Biochemist: A phenylalanine on a target helix sits right beside a glutamate, so this site offers both hydrophobic surface and charge. The target is a relaxase/mobilization nuclease domain-containing protein from Enterobacteriaceae.

Its sequence is: MIVGFSRHGTGGGAGPVGYVIDKTRPGREDSPPEVLRGSPDATRKLIDSLDFRHKYTSGVLSFAPEEKVTPEMEREFMDRFEQVAFAGLEADQYNILWVRHTHAGHHELHFVTPR

The starting minibinder is: NPEYENLSPEEFEKKLEEMDAEAVKKAKKIAGDSAEDPKKRFAIYRKLLDDQVRLWLAWMKGQDEKEAAQQ

Computed backbone of the complex, before any changes:
Amino acid sequence: MIVGFSRHGTGGGAGPVGYVIDKTRPGREDSPPEVLRGSPDATRKLIDSLDFRHKYTSGVLSFAPEEKVTPEMEREFMDRFEQVAFAGLEADQYNILWVRHTHAGHHELHFVTPR
Amino acid sequence: NPEYENLSPEEFEKKLEEMDAEAVKKAKKIAGDSAEDPKKRFAIYRKLLDDQVRLWLAWMKGQDEKEAAQQ
């Protein structure tokens, strides 16, 4: 597993949210993106409402092709990420979108969170 | 951690890559000949995630302070 964070979270929410949910990109037609948590529209609108230059962070948890990732492991990684990242916040005080990608022959957990 | 708050975007990305490489190296040293080896690899990756999220939060704090100063 490797972890990537975007260096640049500038611009509106349509870019990062559109990228992670777009079913039409090459290779995605047979294995479309799957929203695991959150709402693409809600995350996009929240990002668009911000006045900050850096309005969001996006990133990926990327697993090797030989690594098996169960739904229980996915929940644990997402829960742990949120517990550390949003420590001290209630669920209605933060927003995050999680999307599974498997089209490249390995497991990817993408996230987008407004700042 | 003030050390991480002032990283450039390039330094932040490099630090994440170093942490990824170290975790992959540790995971590769685990022999694949027992039923418990997947659990050991998973524990390495949980620690990696914890450490990288904390690094990211510290770095974001530094970015937010820079943005506020530019306002």

Structural biologist: That residue is the target's Phe77, which faces the binder's third helix. Every structure and binding effect we discuss is computed rather than measured.

Biochemist: What does the binder mutation R46L do?

Structural biologist: Predicted affinity increases, and this mutant becomes the parent sequence. On the third helix, Arg46 forms a salt bridge with target Glu76 but lies near target Arg80. Leucine rests against Glu76 and Phe77, so added hydrophobic contact and relief of repulsion probably outweigh the lost bridge.

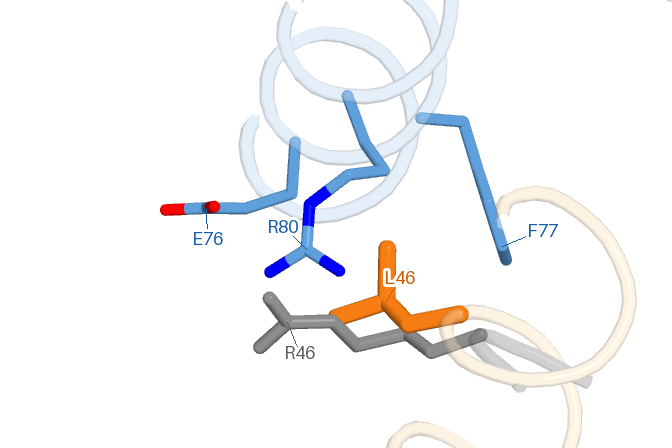
R46L, with the old side chain gray, the new one orange, and target Glu76, Phe77 and Arg80 blue. These views use one predicted model apiece and draw its polar contacts as dashes; a bond that most other predictions lack is treated as absent in the text.

Biochemist: And V24I, F42M and L49V together?

Structural biologist: They are predicted to be beneficial, and all carry forward. Ile24 only grazes the target's N-terminus, while Met42 keeps phenylalanine's contacts with target Met73, Glu76 and Phe77. Val49 retains target Leu61, Phe77 and Phe81 and adds Arg80, which loses its bridge to binder Asp50. This mutant alone cannot apportion credit.

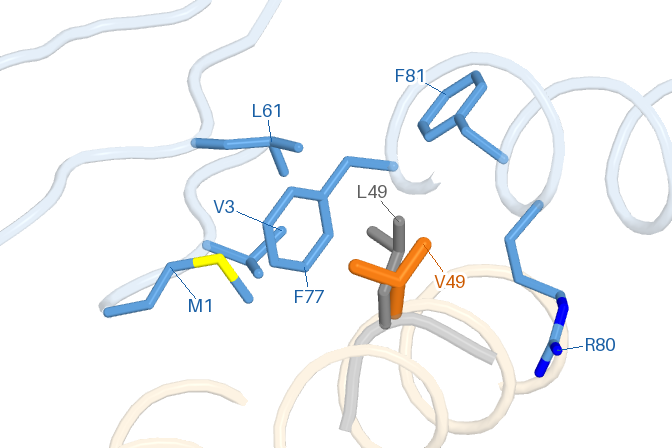
L49V among target Leu61, Phe77, Arg80 and Phe81.

Biochemist: What about I24V, M42S and L57M?

Structural biologist: Predicted affinity hardly changes, so the parent sequence stays. Val24 remains peripheral, little Ser42 gives up most of methionine's packing, and Met57 meets target Ala85. Loss and gain may cancel.

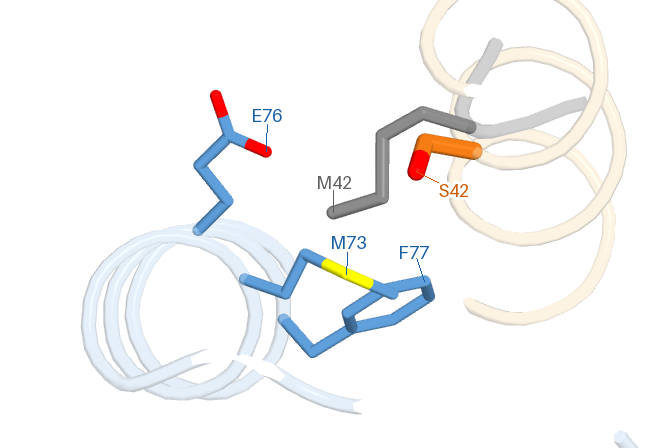
M42S beside target Met73, Glu76 and Phe77.

Biochemist: How do P9S, D50N and Q52R fare?

Structural biologist: The modelled interaction gets weaker, and they are dropped. Ser9 loses proline's contact with target Arg7, and Asn50 stays against target Val84 without its charge. Arg52 gains a hydrogen bond to the target's Val3 backbone, apparently too little to compensate.

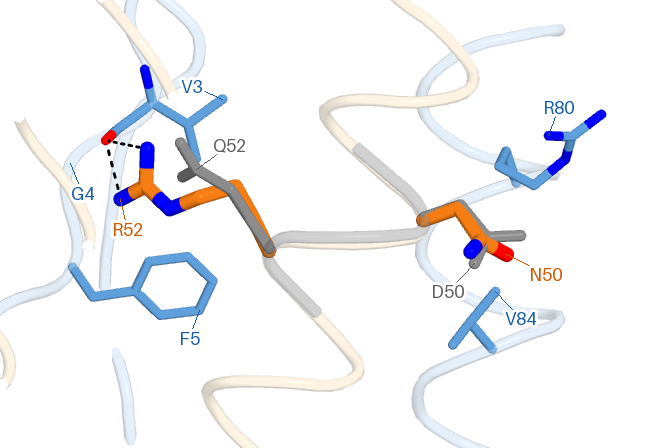
Q52R and D50N with target Val3, Phe5, Arg80 and Val84.

Biochemist: And E13R with M42L?

Structural biologist: The pair is predicted to be neutral and is not kept. Charge reversal at 13 removes a salt bridge to target Arg7, while Leu42 holds target Met73 and Phe77 but not Glu76. Binder Asp50 regains its bridge to target Arg80, perhaps offsetting this.

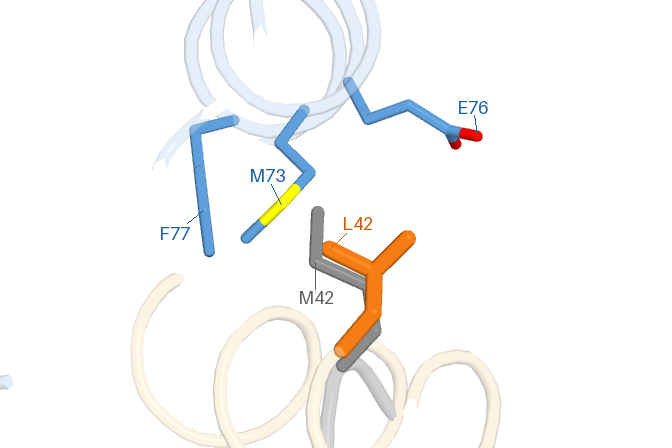
M42L beside target Met73, Glu76 and Phe77.

Biochemist: What does D50E do alone?

Structural biologist: Predicted affinity is about the same, so Asp50 stays. The longer glutamate bridges to target Arg80, but binder Val49 loses that arginine and binder Leu16 loses target Phe5.

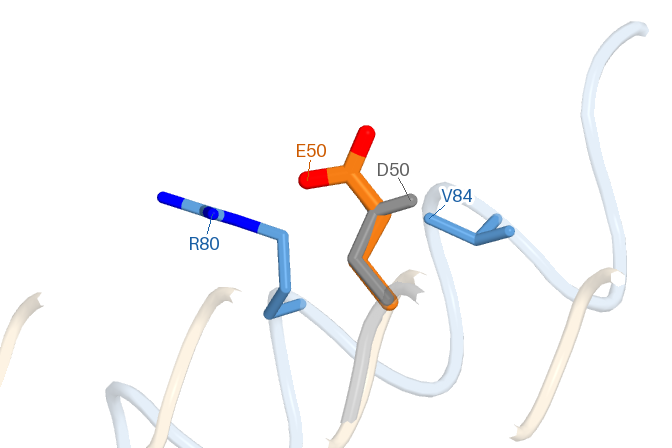
D50E with target Arg80 and Val84.

Biochemist: What about D20V with V53Y?

Structural biologist: Predicted affinity decreases sharply, and neither is kept. In the parent sequence, Asp20 on the second helix hydrogen-bonds to the target's Val3 backbone, and Val53 nestles against target Phe81, Val84 and Ala85. The mutant cannot be placed reliably, so a lost bond or a crowded tyrosine is only conjecture.

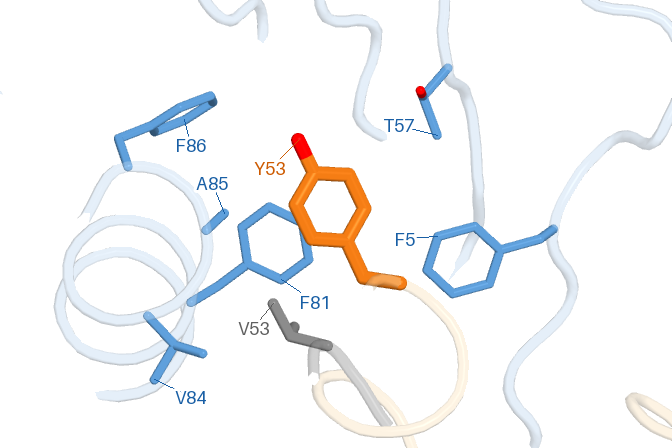
V53Y with target Phe81, Val84 and Ala85.

Biochemist: And E10Q with V49K?

Structural biologist: This mutant is predicted to be strongly deleterious and is discarded. Gln10 loses a salt bridge to target Arg7, and Lys49 keeps only Leu61 of valine's target partners. Placing a charge in that hydrophobic patch is probably costly.

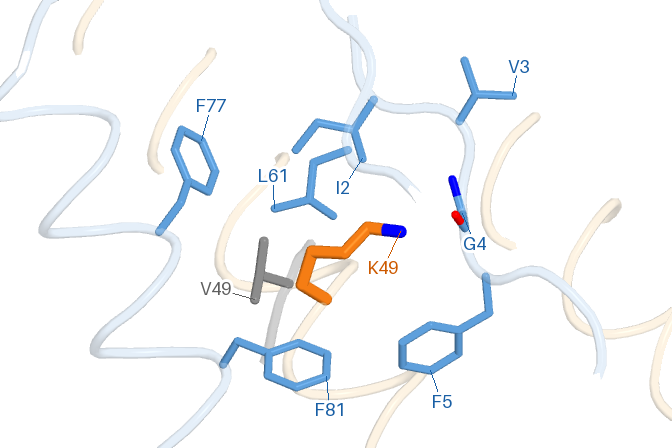
V49K among target Leu61, Phe77 and Phe81.

Biochemist: What happens with D20N and W56H?

Structural biologist: The modelled interaction gets stronger, and both join the parent sequence. Asn20 preserves the contact with target Ile2 and the bond to Val3's backbone. The smaller His56 lies against target Phe5 and Thr57, as tryptophan does. These unchanged contacts don't explain the gain.

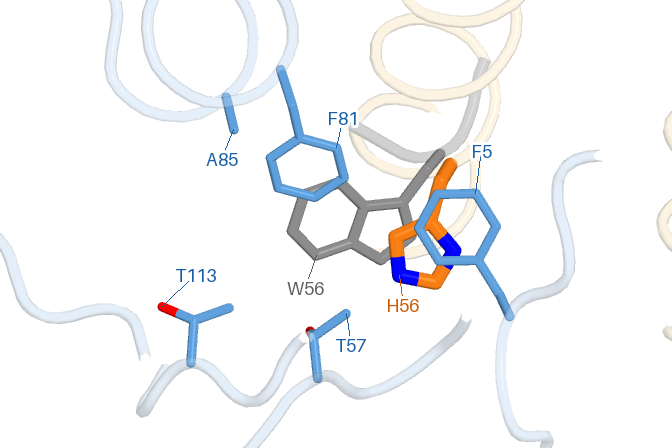
W56H beside target Phe5 and Thr57.

Biochemist: How about N20F with V53T?

Structural biologist: Predicted affinity decreases greatly, so both are dropped. Phe20 touches target Met1 and Ile2, but its ring cannot make the backbone hydrogen bond. Thr53 keeps valine's partners while bringing a hydroxyl among nonpolar side chains. Either could be responsible.

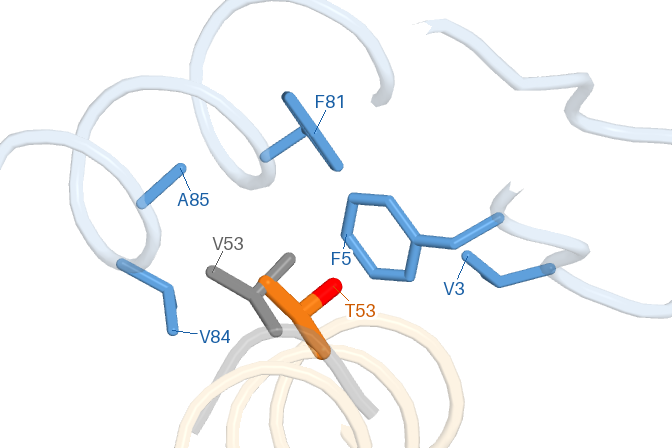
V53T with target Phe81, Val84 and Ala85.

Biochemist: And N20L by itself?

Structural biologist: The modelled interaction gets much weaker, and Asn20 stays. The binder shifts, taking Leu20 away from target Ile2 and Val3 to target Val60 and His110, while binder Val49 leaves target Leu61. Leucine is close to asparagine in size, which suggests that the hydrogen bond holds the binder in register.

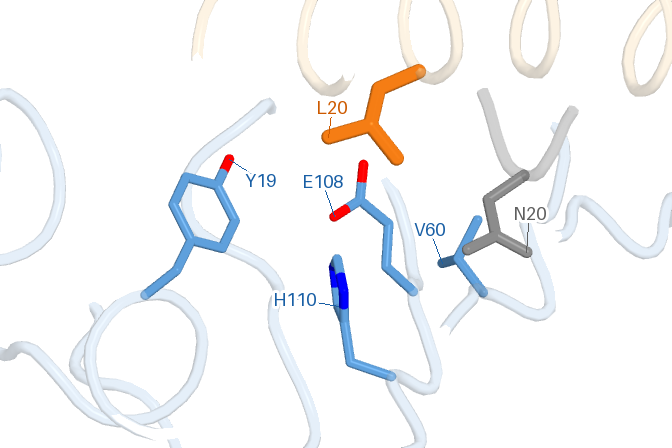
N20L, with the old binder laid onto the new pose, near target Tyr19, Val60 and His110.

Biochemist: What does D50E do in this parent sequence?

Structural biologist: It is again predicted to be neutral and is left out. Glu50 bridges to target Arg80 as binder Val49 loses contact with it, possibly an even trade.

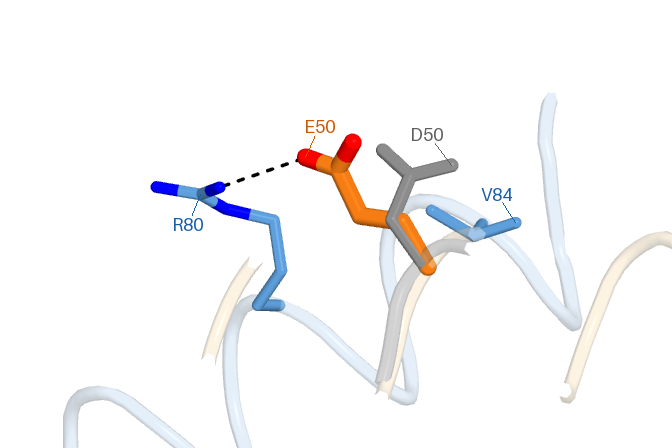
D50E beside target Arg80 and Val84.

Biochemist: What about E13Q with V49A?

Structural biologist: Predicted affinity decreases steeply, and the parent sequence stands. Gln13 exchanges its salt bridge with target Arg7 for a hydrogen bond to the target's Phe5 backbone. Ala49 merely brushes target Val3 and seems too short to fill valine's place.

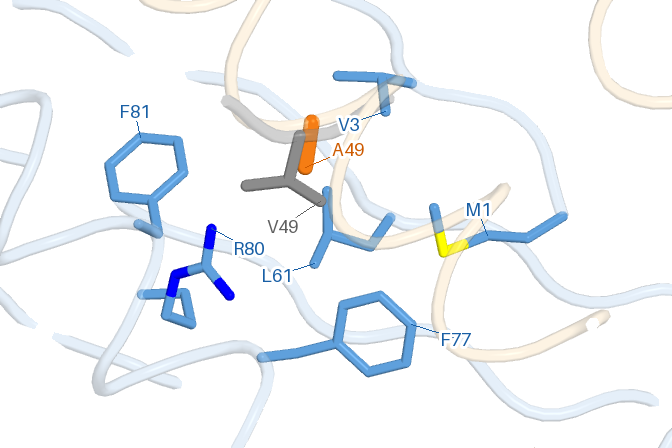
V49A with target Val3, Leu61, Phe77 and Phe81.

Biochemist: And L46Y with E67Y?

Structural biologist: They are predicted to be deleterious and are set aside. Tyr46 keeps leucine's target partners. Binder Tyr67 still touches target Arg53, but lacks glutamate's salt bridge to it and hydrogen bond to target His54.

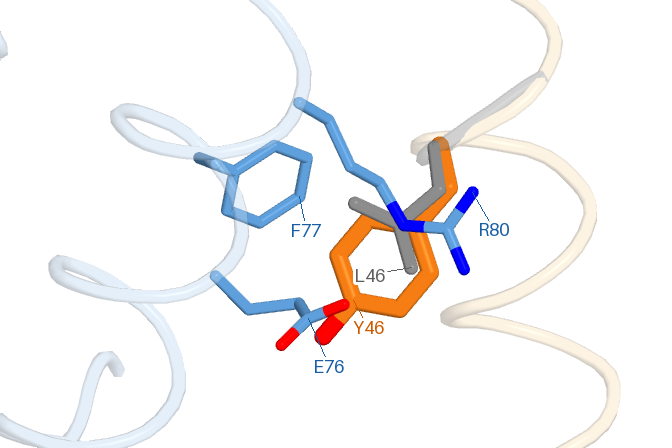
L46Y against target Glu76, Phe77 and Arg80.

Biochemist: What if E67Y comes with M42F?

Structural biologist: The modelled interaction gets weaker here too, so neither is kept. Phe42 meets the same target residues as methionine. The shared loss of polar contacts at binder position 67 is a plausible cause, though both mutants also separate binder Val49 from target Arg80.

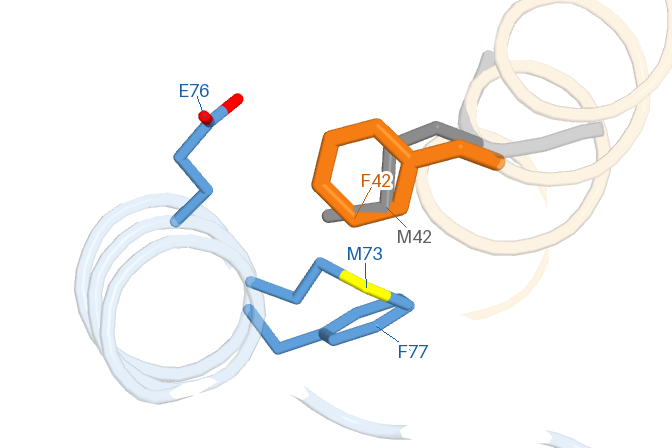
M42F against target Met73, Glu76 and Phe77.

Biochemist: How do E36A, V49L and V53I fare?

Structural biologist: Predicted affinity decreases markedly, and all are dropped. Position 36 has no lasting contact with the target either way. Leu49 and Ile53 keep their partners, with Leu49 adding target Val3, but larger side chains a helical turn apart may overfill the patch.

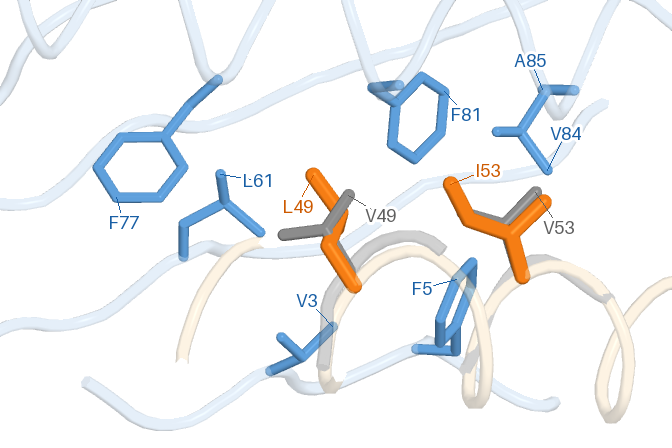
V49L and V53I among target Val3, Leu61, Phe81 and Val84.

Biochemist: And V49L alone?

Structural biologist: It is predicted to be deleterious, though less so, and Val49 stays. Leucine reaches target Val3 but leaves Arg80, and binder Leu46 loses target Glu76. Taken with alanine and lysine, this suggests a nonpolar space that is about valine's size.

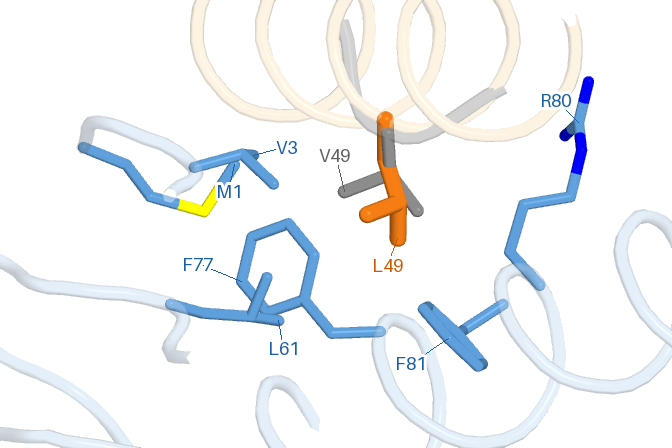
V49L with target Val3, Leu61, Arg80 and Phe81.

Biochemist: What about Q52A with W59F?

Structural biologist: Predicted affinity increases, and both carry forward. Ala52 still touches target Val3, while neither residue at 59 makes a persistent target contact. Binder Phe12 gains target Phe5, and binder Leu48 gains target Met1. Small, helix-favoring alanine may let the surfaces settle together, but its effect isn't isolated.

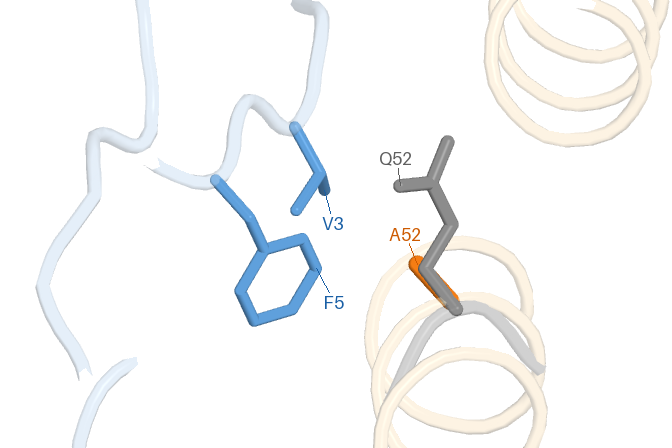
Q52A beside target Val3 and Phe5.

Biochemist: Which design is best overall?

Structural biologist: That mutant, with predicted affinity far above the starting design's and a confidently modelled interface: NPEYENLSPEEFEKKLEEMNAEAIKKAKKIAGDSAEDPKKRMAIYLKLVDDAVRLHLAFMKGQDEKEAAQQ

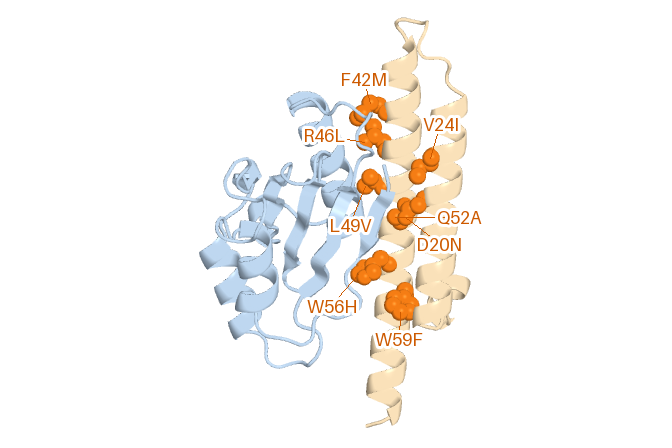
The whole final complex, target pale blue and binder pale orange, with side chains that differ from the start as orange spheres.

Biochemist: So what does this target want from a binder?

Structural biologist: The predictions favor a compact hydrophobic face against the target helix carrying Phe77 and Phe81: leucine at binder position 46 and valines at 49 and 53, although 53 never changes alone. They also favor a small hydrogen-bonding residue, such as Asn20, at the target's Val3 backbone.

Binder Phe12, Leu16, Leu48, Ala52 and His56 cover the target's N-terminal stretch, and the unvaried binder Tyr45 hydrogen-bonds to target Met1 and Glu67. Binder Asp64 and Glu67 pair with target Arg115 and Arg53, respectively. Binder position 42 seems more tolerant, and 50 accepts either acid.

The predictions disfavor a hydrophobic residue at 20, arginine at 46, and anything charged, larger or smaller than valine at 49. Less certainly, they argue against bulk or polarity at 53 and against losing the acid at 67.